The target is a putative phosphoglycerate mutase from Micrococcales, possibly a single domain of it.

Target sequence: MSTGRRLVVLRHGETEFNAAGRWQGQFDAPLSERGHVQAAEAARMLASYSPKCVVASDLSRAADTGRAVAEAAGIPITYDARLREVNVGDWAGLTNAQIREQSGDLLERIDAGEDLRRGGTGETLDEVARRVHAAALEVAERMAPDTTTVIATHGVAGRALVAALTGIAQHTAWLGVGNLGNCHWAVVEDGSRGWRMTGWNLPV

Starting nanobody, numbered sequentially along the chain: QVQLQESGGGLVQAGGSLRLSCVASGRTYIISNAVWFRQAPGKERKFVAAIDDGETIYAESVKGRFTISRDNAKNTVHLQMNSLKPEDTAVYYCHSHDRRTARNYWGKGTQVTVSS

This is the structural model for those sequences.
């Protein structure tokens, strides 16, 4: 039975690492000044969805983005470490060029769909998907019918979450679904066919 | 009430060194991550260096000259700045995020002035 529950999956605003083309993973990089502007703009738009609460990753960039939404809409926020970005291990802080220099073809193999551990010691996409899916199901279980919750998270984590919730294979989503922009969001709705993505990479 | 306090700024000649410190007051927050930023008058705040659980990252403009470190016993983060240039002149700010409470802490800044 459909419940009319709606999840808005929001990627955090810009950080200095995003602006510099550096991988962040679970390194706790704060929003840039531009990132705060983006978060405020997204918060005003997302308030129009009449959300009942925000659940955010506990990394500062996502927590601050989620808090902007919560404050604009006058709603509570909670935090969940399972919503963190993919752990990129030894690649944290590196540019693509630096990773290619160190890692040979590992980045190319990941881009082609092999689910290798990022940065040697980091996570696989499957591991990310399992934890973000568990978090999303827990959020959904608490939602009243016909309500909206905003999940403030990250690029890889957000795509993996939406794919897991909608039954899209992670490999398929990795290859075929583009990246969320900073402070862009996806919409997933629970209808007669279950959870369906009704919007992807929506801008302010 | 947790506050971060920077110290160690001042006036130095080009080529010189300074060591900045950032200490958290109170006993309810232990610094596990920190980011140093700097801001010149009329400019945007810019990333300088970061530390998170022992991993360090540097802006390209300071790599090789600056070193960030953490002293857990004193709940303090340091920024060692060597081979200073006039372009390093700015107010330096320390930031830390408490992931348990989702609170951000900023210091009030310390002025660094590098004369030619």
């Amino acid at each position: 039975m459909s419940t009319g529950r709606r999840l808005v999956v929001l990627r955090h605003g810009e950080t200095e690492f995003n602006a510099a083309g550096r991988w962040q993973g679970q390194f706790d990089a704060p929003l840039s000044e531009r990132g705060h502007v983006q978060a405020a703009e997204a918060a005003r738009m997302l308030a129009s969805y009449s959300p009942k609460c925000v659940v955010a990753s506990d990394l500062s960039r996502a927590a601050d983005t989620g808090r902007a939404v919560a404050e604009a809409a006058g709603i509570p926020i909670t935090y969940d470490a399972r919503l963190r970005e993919v752990n990129v291990g030894d690649w944290a802080g590196l540019t693509n060029a630096q990773i290619r220099e160190q890692s040979g073809d590992l980045l190319e193999r990941i881009d082609a769909g092999e689910d290798l551990r990022r940065g040697g010691t980091g996570e696989t996409l499957d591991e990310v998907a399992r934890r973000v899916h568990a978090a999303a199901l827990e959020v959904a279980e608490r939602m009243a019918p016909d309500t909206t919750t905003v999940i403030a998270t990250h690029g890889v984590a957000g795509r993996a979450l939406v794919a897991a919730l909608t039954g899209i294979a992670q490999h398929t989503a990795w290859l075929g679904v583009g990246n969320l922009g900073n402070c862009h969001w996806a919409v997933v709705e629970d209808g007669s066919r279950g959870w369906r993505m009704t919007g992807w990479n929506l801008p302010v | 009430q947790v506050q971060l306090q920077e110290s160690g700024g001042g006036l130095v000649q080009a080529g010189g060194s300074l060591r900045l410190s950032c200490v958290a007051s109170g006993r309810t927050y232990i610094i596990s991550n920190a980011v140093w930023f700097r801001q010149a008058p009329g400019k945007e705040r810019k990333f300088v260096a970061a530390i998170d659980d022992g991993e360090t990252i540097y802006a390209e403009s300071v790599k090789g000259r600056f070193t960030i470190s953490r002293d857990n016993a004193k709940n303090t983060v340091h920024l060692q700045m060597n081979s200073l240039k006039p372009e390093d002149t700015a107010v330096y700010y320390c930031h830390s995020h408490d992931r348990r409470t989702a609170r951000n802490y900023w210091g009030k800044g310390t002025q660094v002035t590098v004369s030619s």

All structures here, and every gain or loss in binding, are computational predictions that no measurement has confirmed.

## Variant 1: position 99

Changing R to F at position 99, in CDR3, makes the modelled interface deteriorate. The arginine forms a salt bridge with target D28 and lies against D58, though it also sits near the like-charged R84. Phenylalanine touches all three, plus L59, but cannot make the bridge, and binder D52 loses its hydrogen bond to the target's D28 backbone. Here the polar losses seem to outweigh the added packing. The starting design remains the incumbent.

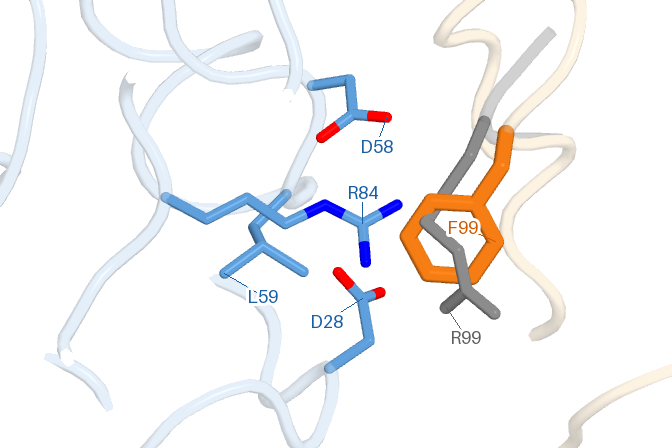
R to F at position 99, with the old side chain gray, the new one orange, and target D28, D58, L59 and R84 blue. Here and below, any dashes link polar atoms that lie close in one sampled model; the discussion ignores those that don't recur across predictions.

## Variant 2: positions 57 and 104

With I to V at position 57 in CDR2 and N to H at 104 in CDR3, the modelled interface deteriorates. Valine still reaches target F17, F27 and G93, and histidine keeps the hydrogen bond to target D64 while also resting against it. Binder H97, however, trades its bond to the target's D58 backbone for one to D28. That rearrangement or valine's smaller surface could be responsible, and neither change is kept.

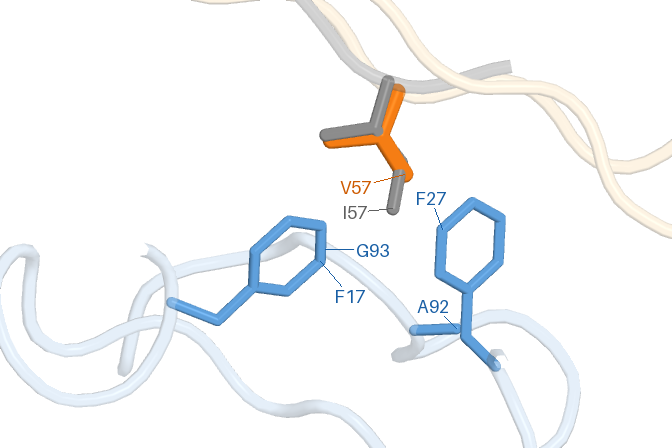
I to V at position 57, beside target F17, F27, A92 and G93.

## Variant 3: position 102

A to V at position 102, in CDR3, improves the modelled interface. Both residues hydrogen-bond through their backbone to target R67 and lie against Y79. Since the partners are the same, I infer that valine's two extra methyl groups fill the space by the tyrosine more fully. This variant becomes the incumbent.

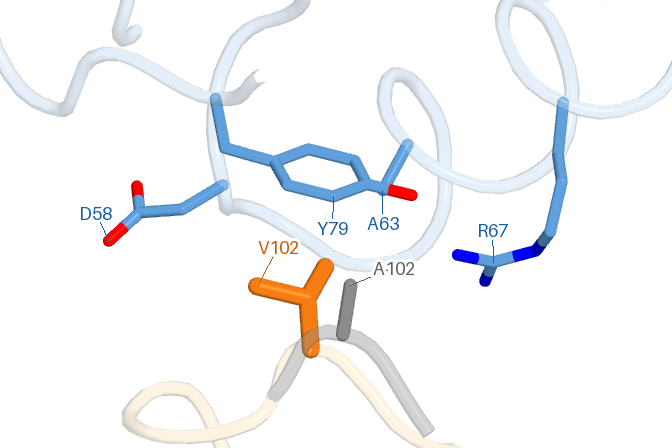
A to V at position 102, with target D58, A63, R67 and Y79.

## Variant 4: positions 50, 52 and 104

Three changes come together: A to G at position 50 and D to K at 52, both in CDR2, and N to F at 104. The modelled interface deteriorates sharply, and the nanobody can no longer be placed reliably. In the incumbent, A50 and D52 touch target F27, D52 bonds to the target's D28 backbone, and N104 bonds to target D64. The charge reversal and the nonpolar ring each threaten a hydrogen bond, but their effects cannot be separated.

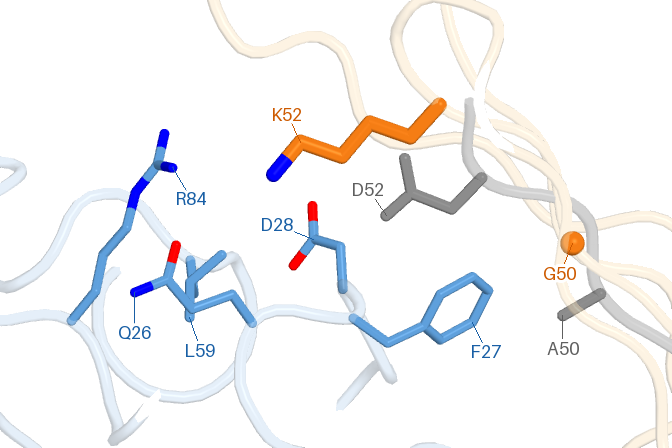
D to K at position 52 and A to G at 50, near target Q26, F27, D28, L59 and R84.

## Variant 5: position 104

N to Y at position 104, on its own, causes a large deterioration in the modelled interface and leaves the binding mode uncertain. Asparagine's compact amide donates a hydrogen bond to D64, on a target helix. Tyrosine can donate one too, but its hydroxyl lies much farther out, so the ring probably does not fit the available space. V102 is still the only change carried forward.

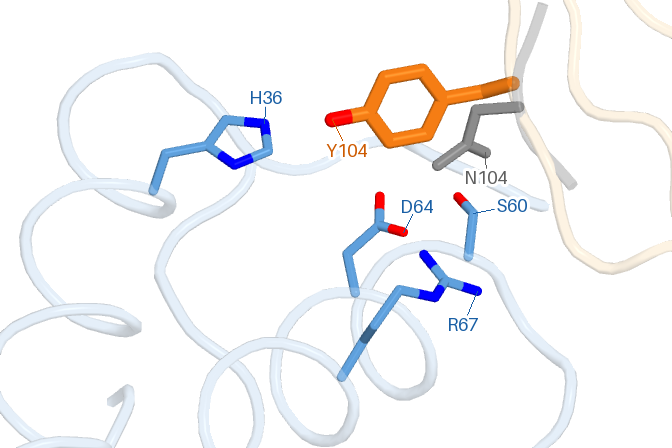
N to Y at position 104, facing target H36, S60, D64 and R67.

## Variant 6: positions 52, 57 and 104

Combining D to S at position 52, I to V at 57 and N to Y at 104 makes the modelled interface far worse. No dependable complex emerges. Serine and valine trim two side chains that touch target F27, with the incumbent's I57 also covering F17, A92 and G93. Y104 is damaging enough alone, so we learn little about either.

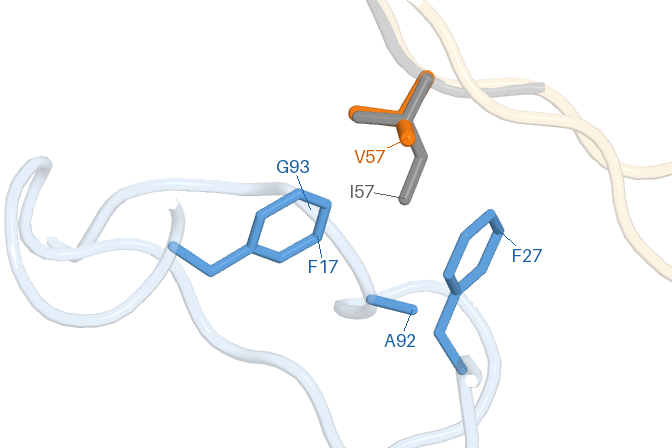
I to V at position 57, with the variant laid onto the earlier design's pose near target F17, F27, A92 and G93.

## Variant 7: position 104

When N becomes R at position 104, the modelled interface deteriorates severely and the docking is unresolved. One might expect arginine to turn the hydrogen bond with target D64 into a salt bridge. It is much longer than asparagine, though, and target R67 is close by. As with tyrosine, size is the likely obstacle, perhaps compounded by charge repulsion.

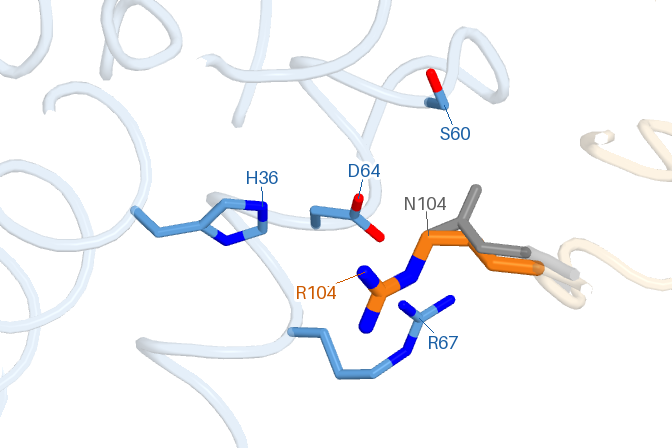
N to R at position 104, among target H36, S60, D64 and R67.

## Variant 8: position 52

The change from D to N at position 52 makes the modelled interface deteriorate. Asparagine has nearly the same shape and keeps the contact with target F27, but the hydrogen bond to the target's D28 backbone disappears. A carboxylate is a stronger acceptor than an amide, which may explain the loss. The incumbent keeps D52.

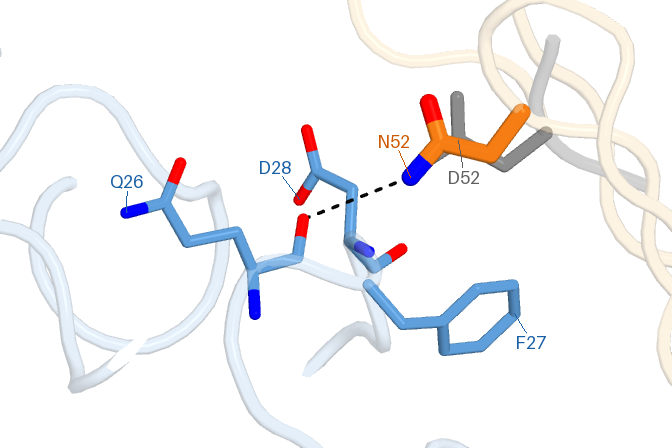
D to N at position 52, next to target Q26, F27 and D28.

## Variant 9: positions 52 and 104

Pairing D to Y at position 52 with N to Y at 104 brings a steep deterioration of the modelled interface, with no trustworthy placement. Large rings replace the short polar groups that bond to the target's D28 backbone and D64. Y104 could account for the whole result, so whether position 52 accepts an aromatic residue remains open.

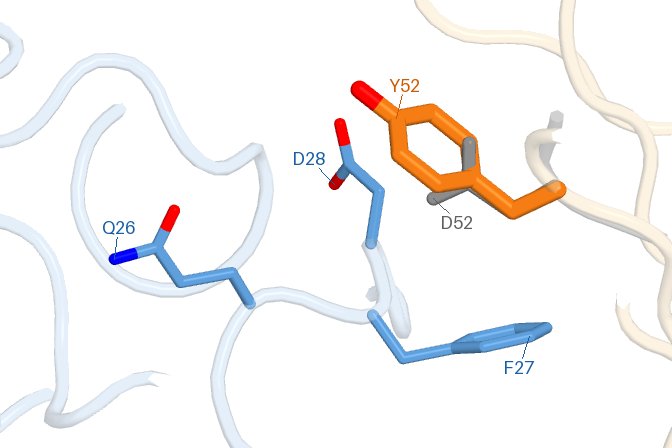
D to Y at position 52, with the variant superposed on the earlier design's pose by target Q26, F27 and D28.

## Variant 10: positions 52, 57 and 97

This variant carries D to W at position 52, I to M at 57 and H to K at 97, and its modelled interface deteriorates greatly. The nanobody finds no convincing position even with N104 intact. The incumbent's H97, in CDR3, sits against target D28 and S60 and bonds to the D58 backbone. Lysine suits the local acidity but may not reproduce that geometry. The other two changes reshape the surface over target F27, so no single cause stands out.

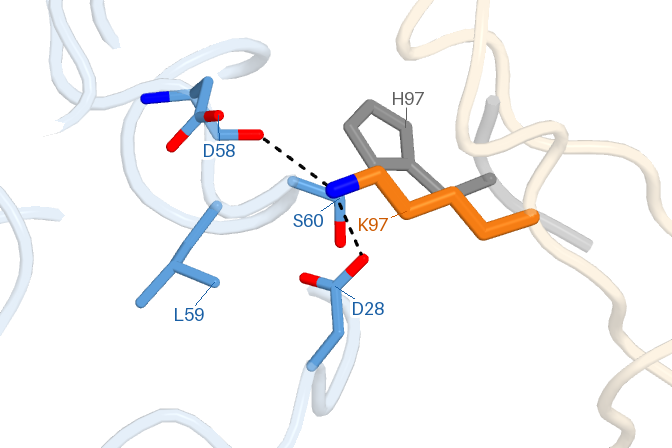
H to K at position 97, with target D28, D58, L59 and S60.

## Variant 11: positions 57, 102 and 104

After I to W at position 57, V to R at 102 and N to K at 104, the modelled interface is much poorer. The arrangement of the two chains becomes uncertain. Tryptophan adds bulk where isoleucine meets target F17 and F27, while two long cations replace compact residues near target R67 and D64. Crowding and repulsion from R67 are both plausible, and the incumbent stands.

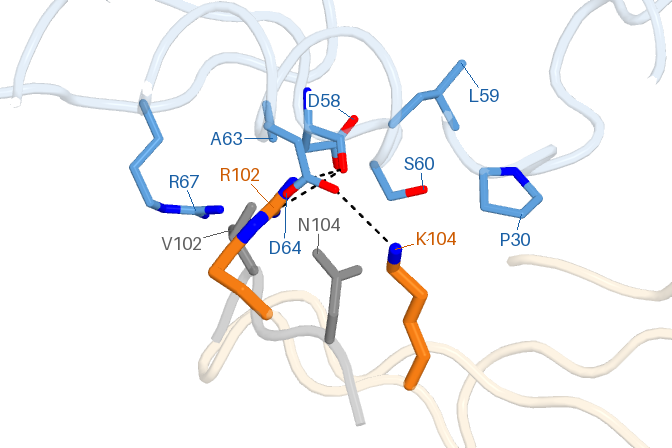
V to R at position 102 and N to K at 104, alongside target P30, D58, L59, S60, A63, D64 and R67.

## Variant 12: positions 52, 57 and 104

D to E at position 52, I to V at 57 and N to K at 104 together make the modelled interface deteriorate drastically. There is no reliable complex to inspect. Glutamate keeps the charge but extends the group that bonds to the target's D28 backbone, and valine shortens the contact with target F17 and F27. I suspect lysine most, because it resembles the arginine that is so disruptive opposite target D64, but it is not isolated here.

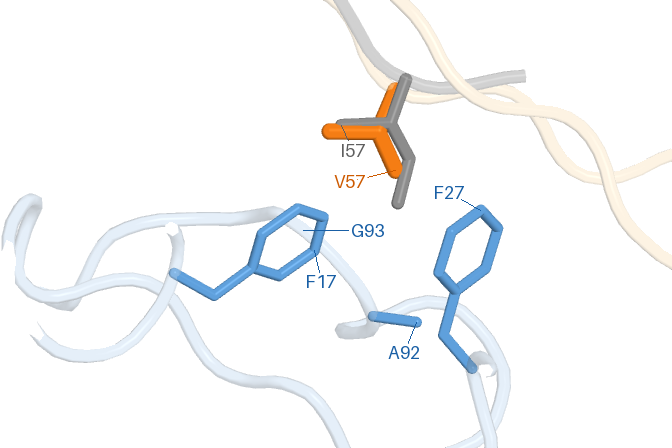
I to V at position 57, shown against target F17, F27, A92 and G93.

## Variant 13: position 58

Y to I at position 58, in CDR2, leaves the modelled interface essentially unchanged. The tyrosine only grazes target R22, and isoleucine makes no lasting contact. Binder E60 also loses a hydrogen bond to target Q98, with little apparent cost. This position seems peripheral, and the incumbent retains its tyrosine.

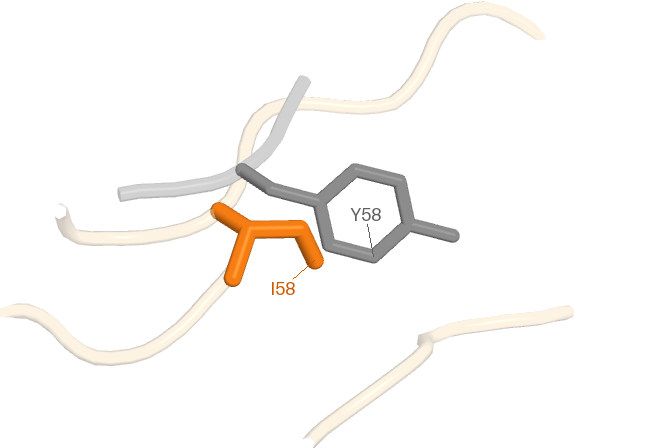
Y to I at position 58, with no target residue near enough to be drawn.

## Variant 14: positions 50, 99 and 104

A to V at position 50, R to F at 99 and N to L at 104 produce a major deterioration of the modelled interface. The binding mode is left undefined. Valine adds bulk against target F27, and phenylalanine gives up the salt bridge to target D28. Leucine is close to asparagine in size but cannot bond to target D64, which hints that polarity also matters at 104, although the three changes are confounded.

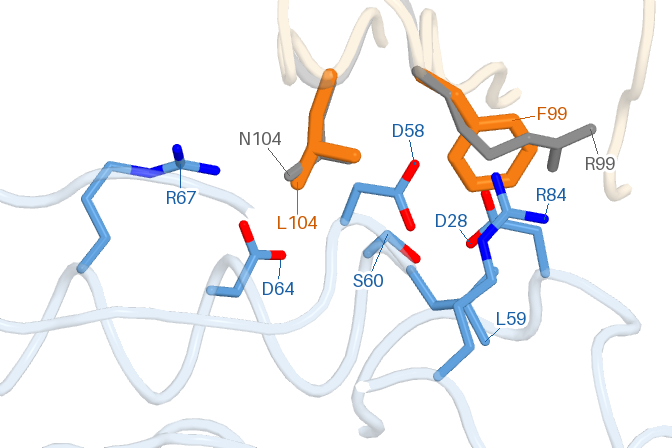
R to F at position 99 and N to L at 104, laid onto the earlier design's pose with target D28, D58, L59, S60, D64, R67 and R84.

## Variant 15: position 99

R to F at position 99, now alone on the V102 background, improves the modelled interface. As in variant 1, the ring contacts target D28, D58, L59 and R84, removing both the salt bridge and the like-charge pairing. Binder D52 again loses its bond to the target's D28 backbone, and binder E60 loses its bond to target Q98.

The contacts do not explain the opposite outcomes. The backgrounds differ only at position 102, so valine may seat CDR3 in a way that favors the ring, or the trade may simply be finely balanced. F99 joins V102 in the new incumbent.

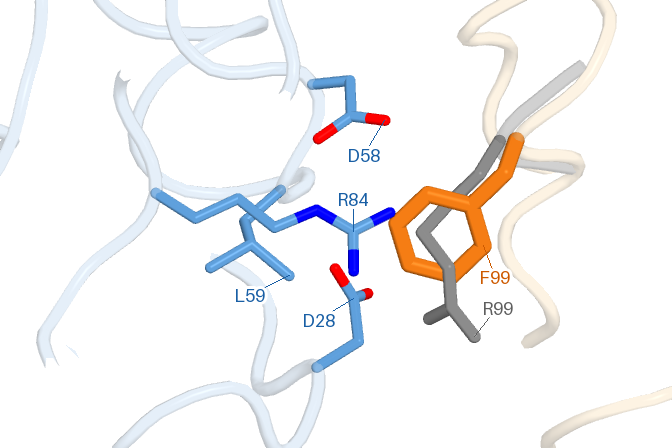
R to F at position 99, surrounded by target D28, D58, L59 and R84.

## Variant 16: positions 50 and 103

With A to G at position 50 and R to E at 103, in CDR3, the modelled interface improves. Glycine retains only a glancing contact with target F27, but V35 in the binder's CDR1 now reaches that ring, suggesting that the lost methyl group makes room. R103 sits near the like-charged target R67, and glutamate removes that pairing without forming a persistent contact. Either effect could explain the gain, and both changes are carried forward.

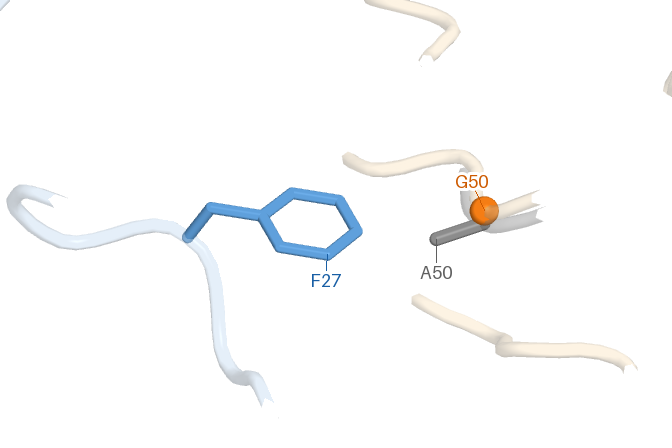
A to G at position 50, beside target F27.

## Variant 17: positions 35, 58 and 102

Changing V to R at position 35, Y to W at 58 and V to K at 102 makes the modelled interface deteriorate heavily. The nanobody loses its well-defined placement. In the incumbent, V35 touches target F27, and V102 lies against target D58 and Y79 with its backbone bonded to R67. Long, charged side chains probably suit these close contacts poorly. Binder Y58 has no regular partner, making its replacement the less likely cause. None of the three is kept.

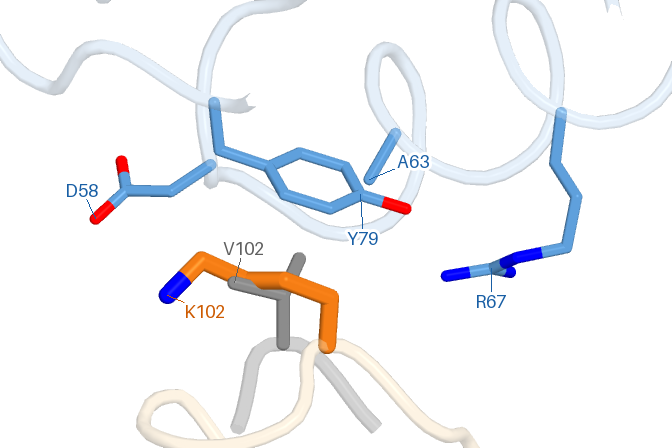
V to K at position 102, near target D58, A63, R67 and Y79.

## Variant 18: positions 28, 32 and 55

T to G at position 28 and S to T at 32, both in CDR1, accompany E to G at 55 in CDR2, and the modelled interface improves. Neither CDR1 position holds a contact with the target before or after. Binder E55 lies near target D90, so glycine may relieve repulsion between the acids. Framework residue E44 also gains a contact with target E33, despite their like charges. The credit cannot be assigned to one change, and all three are kept.

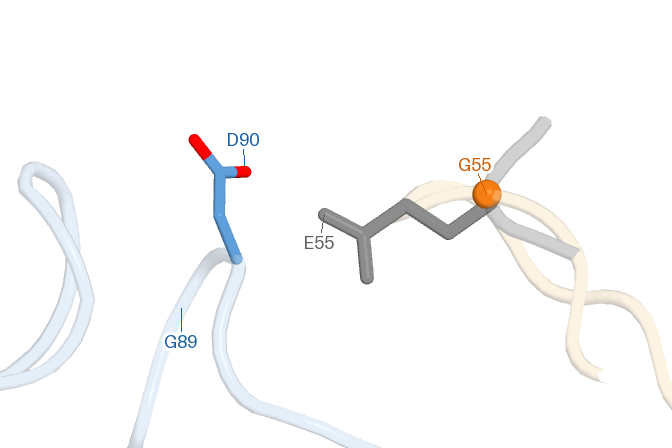
E to G at position 55, with target G89 and D90.

## The resulting design

Variant 18 is the best design overall, carrying G28, T32, G50, G55, F99, V102 and E103. Its modelled interface is much improved over the start and is predicted with confidence.

Final sequence: QVQLQESGGGLVQAGGSLRLSCVASGRGYIITNAVWFRQAPGKERKFVAGIDDGGTIYAESVKGRFTISRDNAKNTVHLQMNSLKPEDTAVYYCHSHDFRTVENYWGKGTQVTVSS

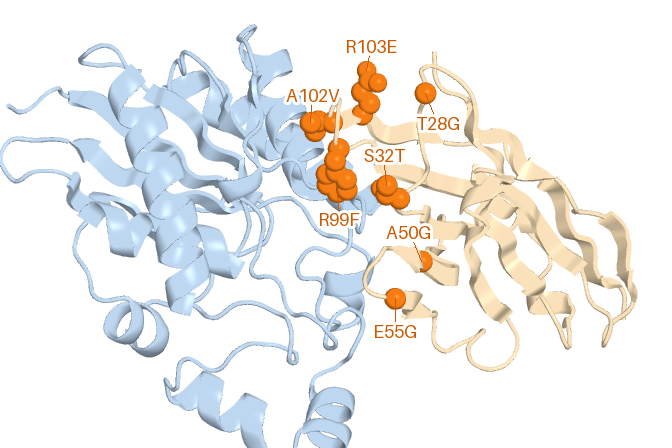
The whole final complex, with the target pale blue, the binder pale orange, and side chains that differ from the start as orange spheres.

## What this target wants from a binder

The predictions favor hydrophobic cover for the target's exposed loop residues and neighboring helix. Binder V35 and I57 meet target F27, F47 and I57 meet F17, and F37 and H95 meet P30. Binder D52 also touches F27 and does better than asparagine, although its backbone hydrogen bond is absent from the final design. At the framework, binder E60 forms a salt bridge with target R22, and K46 and F47 engage target E16.

In CDR3, the predictions favor a compact hydrogen-bond donor at 104. Every variant replacing that asparagine fares worse, with tyrosine and arginine each highly disruptive alone. Binder H97 supplies a bond to the target's D58 backbone, and a small branched hydrophobe at 102 suits target Y79. Phenylalanine at 99 covers target D28, D58, L59 and R84, but helps only with V102 present.

The models disfavor long or bulky residues at 104 and, less certainly, long cations at 35 and 102. Removing like charges near target R67 and D90 accompanies predicted gains, though always together with other changes.